# An antibody Fv against an ArsR-type helix-turn-helix protein

The target was an HTH ArsR-type domain-containing protein from Eubacteriales, possibly a single domain of it. The site comprised helical segments, adjoining loops and a stretch of strand, mixing nonpolar and charged side chains.

Target sequence: MLEAETTDSLSKLFKVLGDPTRIKILWALNVHDLCVLDICEVLGMTKSAVSHQLGTLKEAKLVKARREGKEVYYSLDDEHVKEIFETGIVHVSHRCKADF

Starting Fv: VH: QITLKESGPTLVKPTQTLTLTCTFSGFSLDDDGRGLSWIRQPPGKALEWLASILVGDFKLYNPSLKSRLTVTKDTSKNQVVLTMTNMDPVDTATYYCARVELGSFAYWGQGTLVTVSS VL: DIQMTQSPSSLSTSVGDRVTITCRASQDIDDDLAWYQQKPGKAPKLLIYDATSLQSGVASRFSGSGSGTDFTFTISSLQPEDVATYFCQQHSFGLRTFGQGTKLEIK

Here is the predicted structure of the unmutated complex.
């Protein structure tokens, strides 16, 4: 039986993942660690919009930040987040007609 | 000490494909998340961004020119290559490669003038 | 598409004078704006990034201000070596757009 705390945390995780914009950010970070400006360029978003979404993802423990010199880089929080995302991609791609 | 240098033909005939190489040193495209970009400037006119290649092999193109542009990299040679198809006399310009730092082009090559004429 | 409108297109003034150049973005770009100096036959040189931040090794007489859509570049006291073309560049929304430039000359 799942504990109530685990059920709540898992529910919040999937709610955060259920947004197309956050999925695109996670996809970019799955390819490589990126700073805010890189994410803006890759996804065609403003700095403020990207920073807001990264805040939501960080609160949900889906991404983490580190400072390198003057730049702050983001990455997926751990290998489990990366595995969840990659498994999800494989699953939707296995339906063979959902190639978006 | 970051350096960038453009090389390639200085004269191209209309309809031909232009291939330019940027040879760089002092950084790695795979390691630091910064990118390398191509920018051009027709004589006496404004600068125009063409393409960027970022970490993770992300590639961005000026939407008005996207069908004509390809950017690739060879990290073992510290080179980035721009290919631009179907050249026209209006494409006559000085072509620069440049590197982004904190969102801005902090480092530039010397540029190479490419003339497109019969 | 974000357009950058730079004013004036040319300017002729005296050594020691204060120089002001403006850029207007067609939409809000926060502080995603840089200022460059370009001398004839040379590559551009970055002077100001993030609208107000002075690039390392750049003289303190250069400054930038503004945010949103209206931006100003200032040379507090013009020097002979400042003869050049100056232009702004935005990097919001994953695209990069340059102003048309301001040619600065000394009378």
């Amino acid at each position: 039986m799942l504990e109530a705390e685990t059920t709540d945390s898992l529910s919040k995780l999937f709610k955060v993942l259920g947004d197309p914009t956050r999925i695109k950010i996670l996809w970019a970070l799955n390819v490589h660690d990126l700073c805010v400006l890189d994410i803006c360029e890759v996804l065609g978003m403003t700095k403020s919009a990207v920073s807001h979404q990264l805040g939501t993802l960080k609160e949900a423990k889906l991404v983490k930040a580190r400072r390198e010199g003057k730049e702050v880089y983001y990455s997926l929080d751990d290998e489990h987040v990366k595995e969840i995302f990659e498994t999800g991609i494989v699953h939707v791609s296995h339906r063979c007609k959902a190639d978006f | 000490q970051i350096t960038l240098k453009e090389s390639g033909p200085t004269l191209v005939k209309p309809t031909q494909t232009l291939t330019l190489t940027c040879t760089f040193s002092g950084f790695s495209l795979d390691d630091d998340g910064r990118g390398l970009s191509w920018i051009r400037q027709p004589p006496g006119k404004a600068l125009e961004w063409l393409a960027s290649i970022l970490v993770g092999d992300f590639k961005l193109y000026n939407p008005s020119l996207k069908s004509r542009l390809t950017v690739t990299k060879d990290t073992s040679k510290n080179q980035v290559v721009l290919t631009m198809t179907n050249m026209d006399p209006v494409d006559t310009a000085t072509y620069y490669c440049a590197r982004v730092e904190l969102g801005s082009f902090a480092y530039w090559g010397q540029g190479t003038l490419v003339t497109v004429s019969s | 598409d974000i357009q950058m409108t730079q004013s004036p297109s040319s300017l002729s003034t005296s050594v020691g004078d204060r120089v002001t150049i403006t850029c207007r973005a067609s939409q809000d770009i926060d502080d995603d704006l840089a200022w460059y100096q370009q001398k004839p036959g040379k590559a551009p040189k970055l002077l100001i990034y993030d609208a107000t931040s002075l690039q390392s090794g750049v003289a303190s007489r250069f400054s930038g201000s503004g945010s949103g859509t209206d931006f100003t570049f200032t040379i507090s006291s013009l020097q002979p070596e400042d003869v050049a073309t100056y232009f702004c560049q935005q990097h919001s929304f994953g695209l990069r757009t340059f102003g048309q430039g301001t040619k600065l000359e000394i009378k």

Numbering runs sequentially along each chain, and binder residues are marked heavy-chain or light-chain. All structures, and whether binding rose or fell, were computed predictions that no measurement checked. Each candidate was made from the current lead, initially the starting Fv, and compared with it.

## 1. Light-chain D31W

Light-chain Asp31, in CDR-L1, formed a salt bridge with target Lys47. With tryptophan there, computed binding went down, and the replacement was dropped. No reliable pose emerged, but loss of the charge pair was a plausible cause.

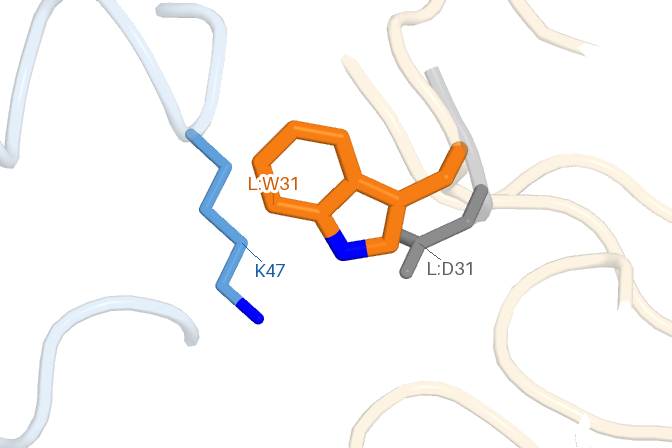
Light-chain D31W beside target Lys47, with the old side chain gray, the new one orange and target residues blue. The close-ups each come from a single predicted structure, whose polar contacts are dashed; the discussion ignores those that don't recur across predictions.

## 2. Heavy-chain L54R

Arginine replaced heavy-chain Leu54 of CDR-H2, which only grazed target Asp38, Glu41 and Val42. The candidate ranked about level with the current lead, which stayed. Its pose was uncertain, leaving unexplained why a positive charge near these acids brought no gain.

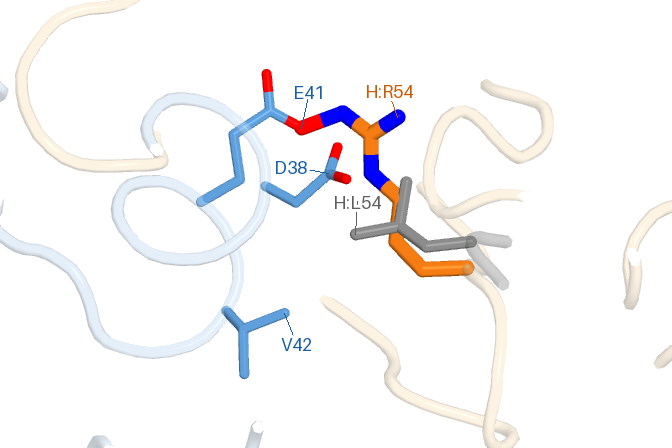
Heavy-chain L54R with target Asp38, Glu41 and Val42.

## 3. Heavy-chain F58L

Heavy-chain Phe58, in CDR-H2, lay against target Trp27, Ala28, Val31, Leu34 and Val42. The leucine candidate scored below the current lead and was set aside. It could not be placed confidently, though a smaller side chain would probably cover less of this hydrophobic patch.

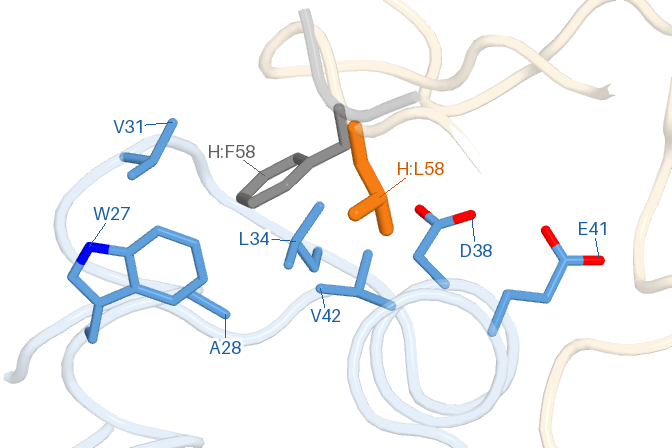
Heavy-chain F58L, laid onto the earlier design's pose, with target Trp27, Ala28, Val31, Leu34 and Val42.

## 4. Heavy-chain V55Y

Tyrosine took the place of heavy-chain Val55, a CDR-H2 residue resting on target His32. This candidate ranked lower, so valine stayed. Without a dependable structure, crowding by the larger ring remained a conjecture.

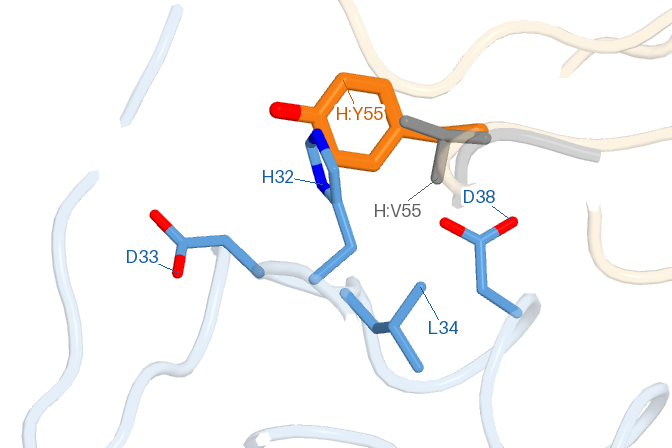
Heavy-chain V55Y, laid onto the earlier design's pose, with target His32, Asp33, Leu34 and Asp38.

## 5. Light-chain R96W

In CDR-L3, light-chain Arg96 made a salt bridge with target Glu41. Computed binding went down with tryptophan, and arginine was retained. The new geometry was unresolved, but a neutral indole could not have supplied the same charge pairing.

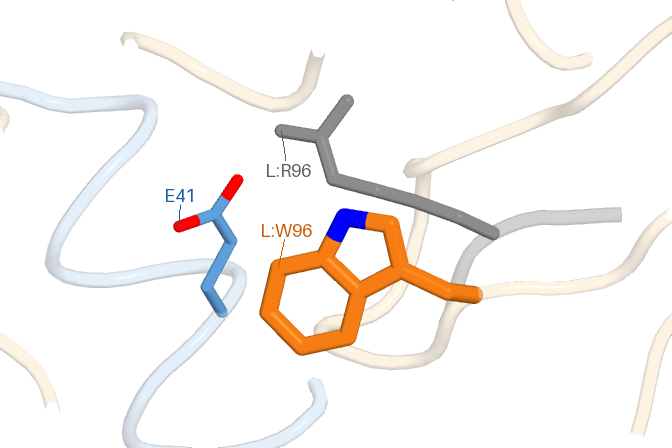
Light-chain R96W with target Glu41.

## 6. Heavy-chain L102Y

Heavy-chain Leu102, in CDR-H3, touched target Lys70 and Glu71 and made a backbone hydrogen bond to the latter. Tyrosine scored below leucine and was not kept. The model gave no trustworthy pose; the bulkier ring may have fitted poorly against the strand.

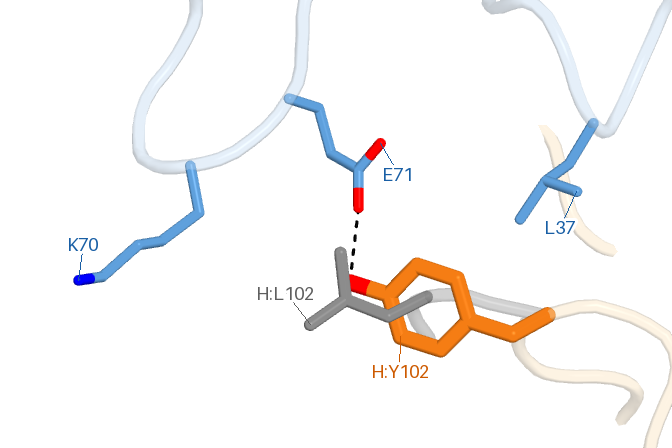
Heavy-chain L102Y with target Leu37, Lys70 and Glu71.

## 7. Light-chain F93K

Lysine replaced light-chain Phe93, a CDR-L3 residue leaning on target Thr46. The candidate ranked higher and became the current lead. The lysine lay along target Gly44, Met45 and Thr46, suggesting that a long, flexible side chain followed this loop better than a rigid ring.

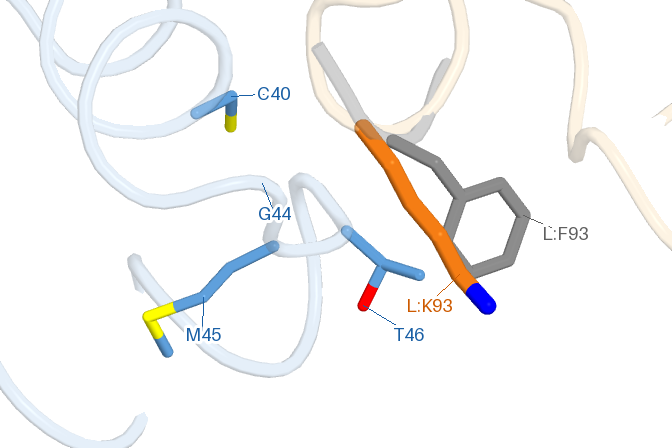
Light-chain F93K with target Cys40, Gly44, Met45 and Thr46.

## 8. Heavy-chain D32S

Heavy-chain Asp32, in CDR-H1, made a backbone hydrogen bond to target Tyr73. With serine, computed binding went up, and the replacement was carried forward.

Serine kept that bond, packed against target Tyr73, and hydrogen-bonded to target Asp38 and the backbone of target Cys35. Neighboring heavy-chain Gly33 gained a backbone hydrogen bond to target Asp38 as well. Removing a negative charge beside this acid probably relieved repulsion, and the new bonds may have contributed.

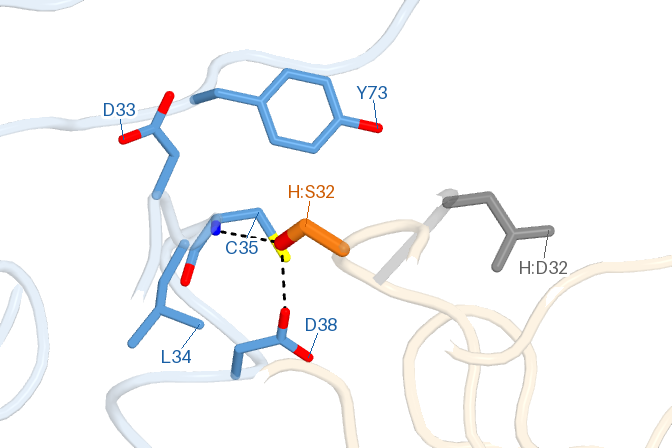
Heavy-chain D32S, with the old binder laid onto the new pose, among target Asp33, Leu34, Cys35, Asp38 and Tyr73.

## 9. Heavy-chain L60T

Threonine replaced heavy-chain Leu60 of CDR-H2, which sat against target Glu41. This candidate scored above the current lead and succeeded it.

Threonine preserved the packing and added a hydrogen bond to target Glu41. Heavy-chain Ser52 also bonded to that glutamate, while heavy-chain Ser32 lost its backbone bond to target Tyr73. A carboxylate entering an interface gives up water, and hydroxyl partners likely compensated better than leucine could.

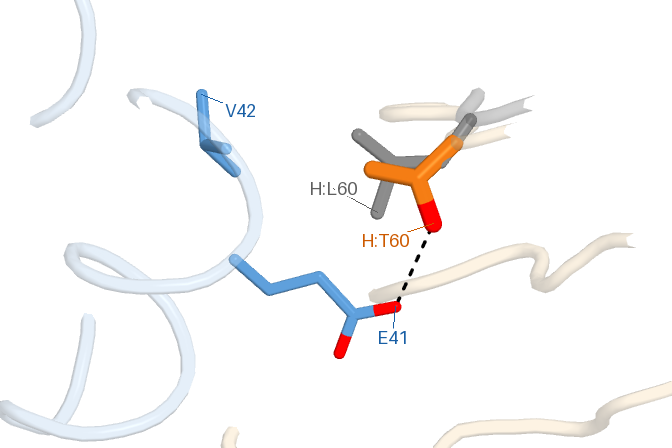
Heavy-chain L60T with target Glu41 and Val42.

## 10. Light-chain R96W

Tryptophan again replaced light-chain Arg96, whose salt bridge to target Glu41 now had hydrogen bonds alongside it. The candidate ranked far lower and was discarded.

The ring packed against target Glu41, but the salt bridge vanished, as did the bonds from heavy-chain Ser52 and Thr60. Heavy-chain Ser32 also lost contact with target Leu34. Stripping the glutamate of polar partners apparently outweighed a new salt bridge between heavy-chain Arg34 and target Glu71.

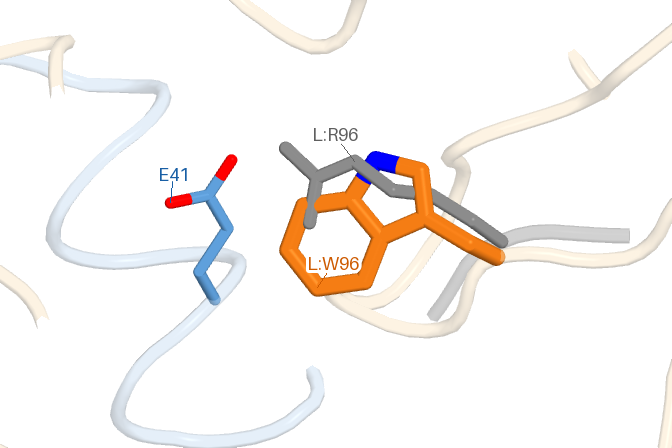
Light-chain R96W beside target Glu41.

## 11. Heavy-chain F58L

Heavy-chain Phe58 still covered target Trp27, Ala28, Val31, Leu34 and Val42 when leucine was tried in the current lead. Computed binding went down, so phenylalanine remained. Leucine reached most of the patch but missed target Ala28. Thinner hydrophobic coverage was the likely cost, even though heavy-chain Arg34 gained a salt bridge to target Glu71.

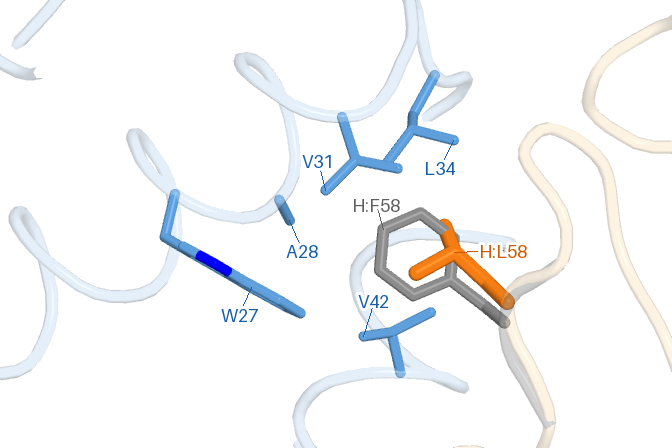
Heavy-chain F58L with target Trp27, Ala28, Val31, Leu34 and Val42.

## 12. Heavy-chain S32K

Heavy-chain Ser32 touched target Leu34 and Tyr73 and hydrogen-bonded to the target's Asp38 and Cys35 backbone. Lysine there left computed binding about unchanged, and the current lead stood.

Lysine packed against target Asp33 and Tyr73 without serine's hydrogen bonds, while heavy-chain Arg34 paired with target Glu71. These changes may have offset each other, or the main benefit at this position may simply have been the absence of aspartate's charge.

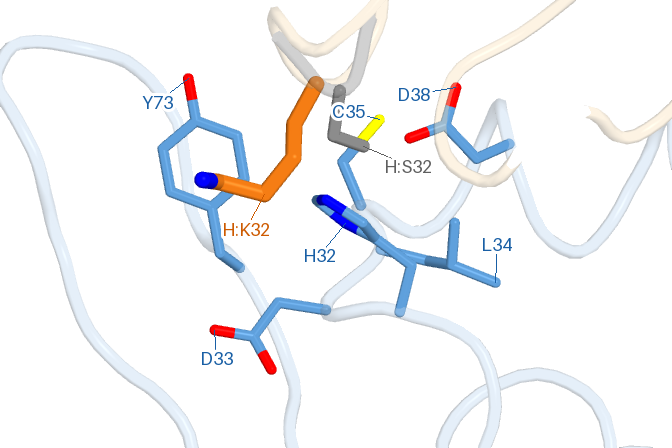
Heavy-chain S32K with target Asp33, Leu34, Cys35, Asp38 and Tyr73.

## 13. Light-chain G94K

Light-chain Gly94, in CDR-L3, made only glancing contact with target Cys40 and Glu41. The lysine candidate scored far below the current lead and was dropped. The new side chain reached target Leu43 and Gly44, but light-chain Lys93 lost its contacts with target Gly44, Met45 and Thr46. Glycine's small size or backbone freedom probably allowed its neighbor to lie along the target loop.

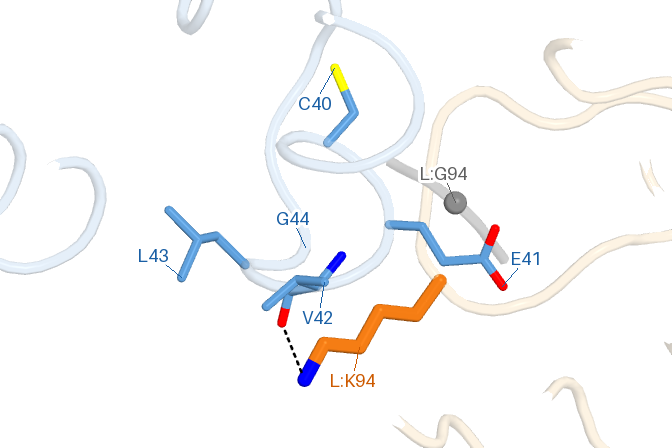
Light-chain G94K with target Cys40, Glu41, Val42, Leu43 and Gly44.

## 14. Heavy-chain G56R

Arginine replaced heavy-chain Gly56 of CDR-H2, which lightly brushed target Val31 and His32. The candidate ranked lower, and glycine stayed.

Arginine packed against both residues, and heavy-chain Ser32 regained its backbone bond to target Tyr73. However, heavy-chain Phe58 lost contact with target Ala28, suggesting that accommodating arginine disturbed the ring's fit on the hydrophobic patch.

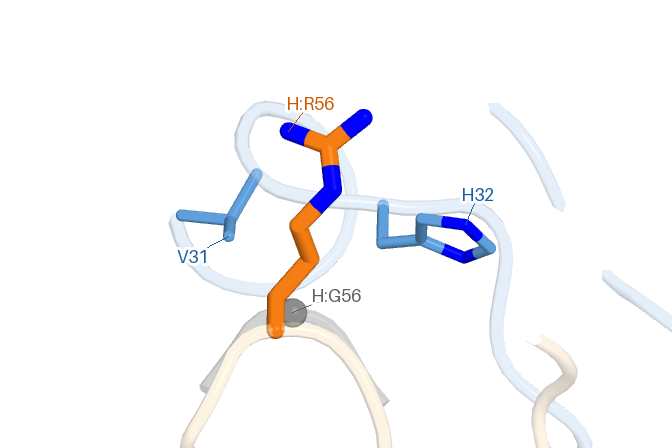
Heavy-chain G56R with target Val31 and His32.

## 15. Heavy-chain L54Y

In the current lead, heavy-chain Leu54 rested against target Glu41. Computed binding went down sharply with tyrosine, which was not kept.

Tyrosine packed against and hydrogen-bonded to target Glu41, but heavy-chain Ser52 lost its own bond there. Heavy-chain Ser32 exchanged its bonds to target Cys35 and Asp38 for one to the backbone of target Asp33. Since flexible arginine had been tolerated in the starting Fv, the rigid ring may have been more disruptive than size alone, although the backgrounds differed.

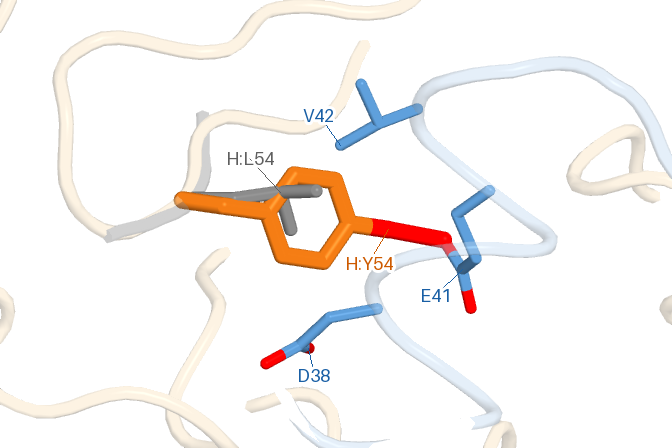
Heavy-chain L54Y with target Asp38, Glu41 and Val42.

## The final design and what the predictions favored

Candidate 9 was the overall best, combining light-chain F93K with heavy-chain D32S and L60T. It ranked far higher than the starting Fv, and its interface was predicted with moderate confidence.

Final Fv: VH: QITLKESGPTLVKPTQTLTLTCTFSGFSLDDSGRGLSWIRQPPGKALEWLASILVGDFKTYNPSLKSRLTVTKDTSKNQVVLTMTNMDPVDTATYYCARVELGSFAYWGQGTLVTVSS VL: DIQMTQSPSSLSTSVGDRVTITCRASQDIDDDLAWYQQKPGKAPKLLIYDATSLQSGVASRFSGSGSGTDFTFTISSLQPEDVATYFCQQHSKGLRTFGQGTKLEIK

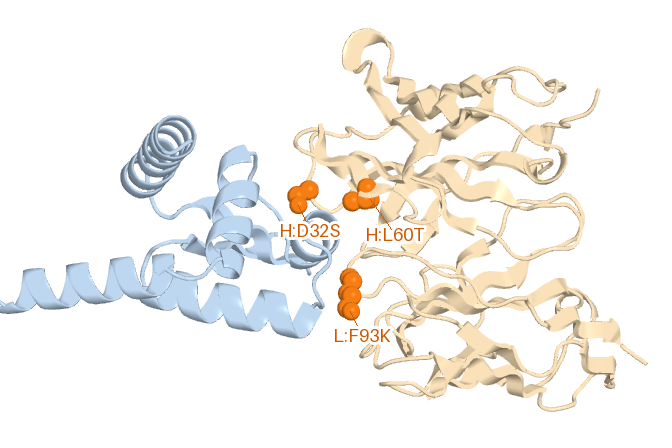
The final complex, with the target pale blue, the binder pale orange and side chains differing from the start as orange spheres.

The predictions favored polar partners around target Glu41: a positive charge at light-chain Arg96 and small hydroxyl side chains at heavy-chain Ser52 and Thr60, with heavy-chain Leu54 packed alongside. The hydrophobic patch around target Trp27 preferred the broad ring of heavy-chain Phe58 to leucine. Near target Asp38, heavy-chain position 32 did better without an acid, serine and lysine serving about equally. Target Lys47 paired with light-chain Asp31 and Asp32, while the loop before it suited flexible light-chain Lys93.

The predictions disfavored trading salt bridges for tryptophan, putting tyrosine at heavy-chain positions 54, 55 or 102, and placing long basic side chains at heavy-chain Gly56 or light-chain Gly94. A residue's new contacts were a poor guide when they came at the expense of its neighbors' fit.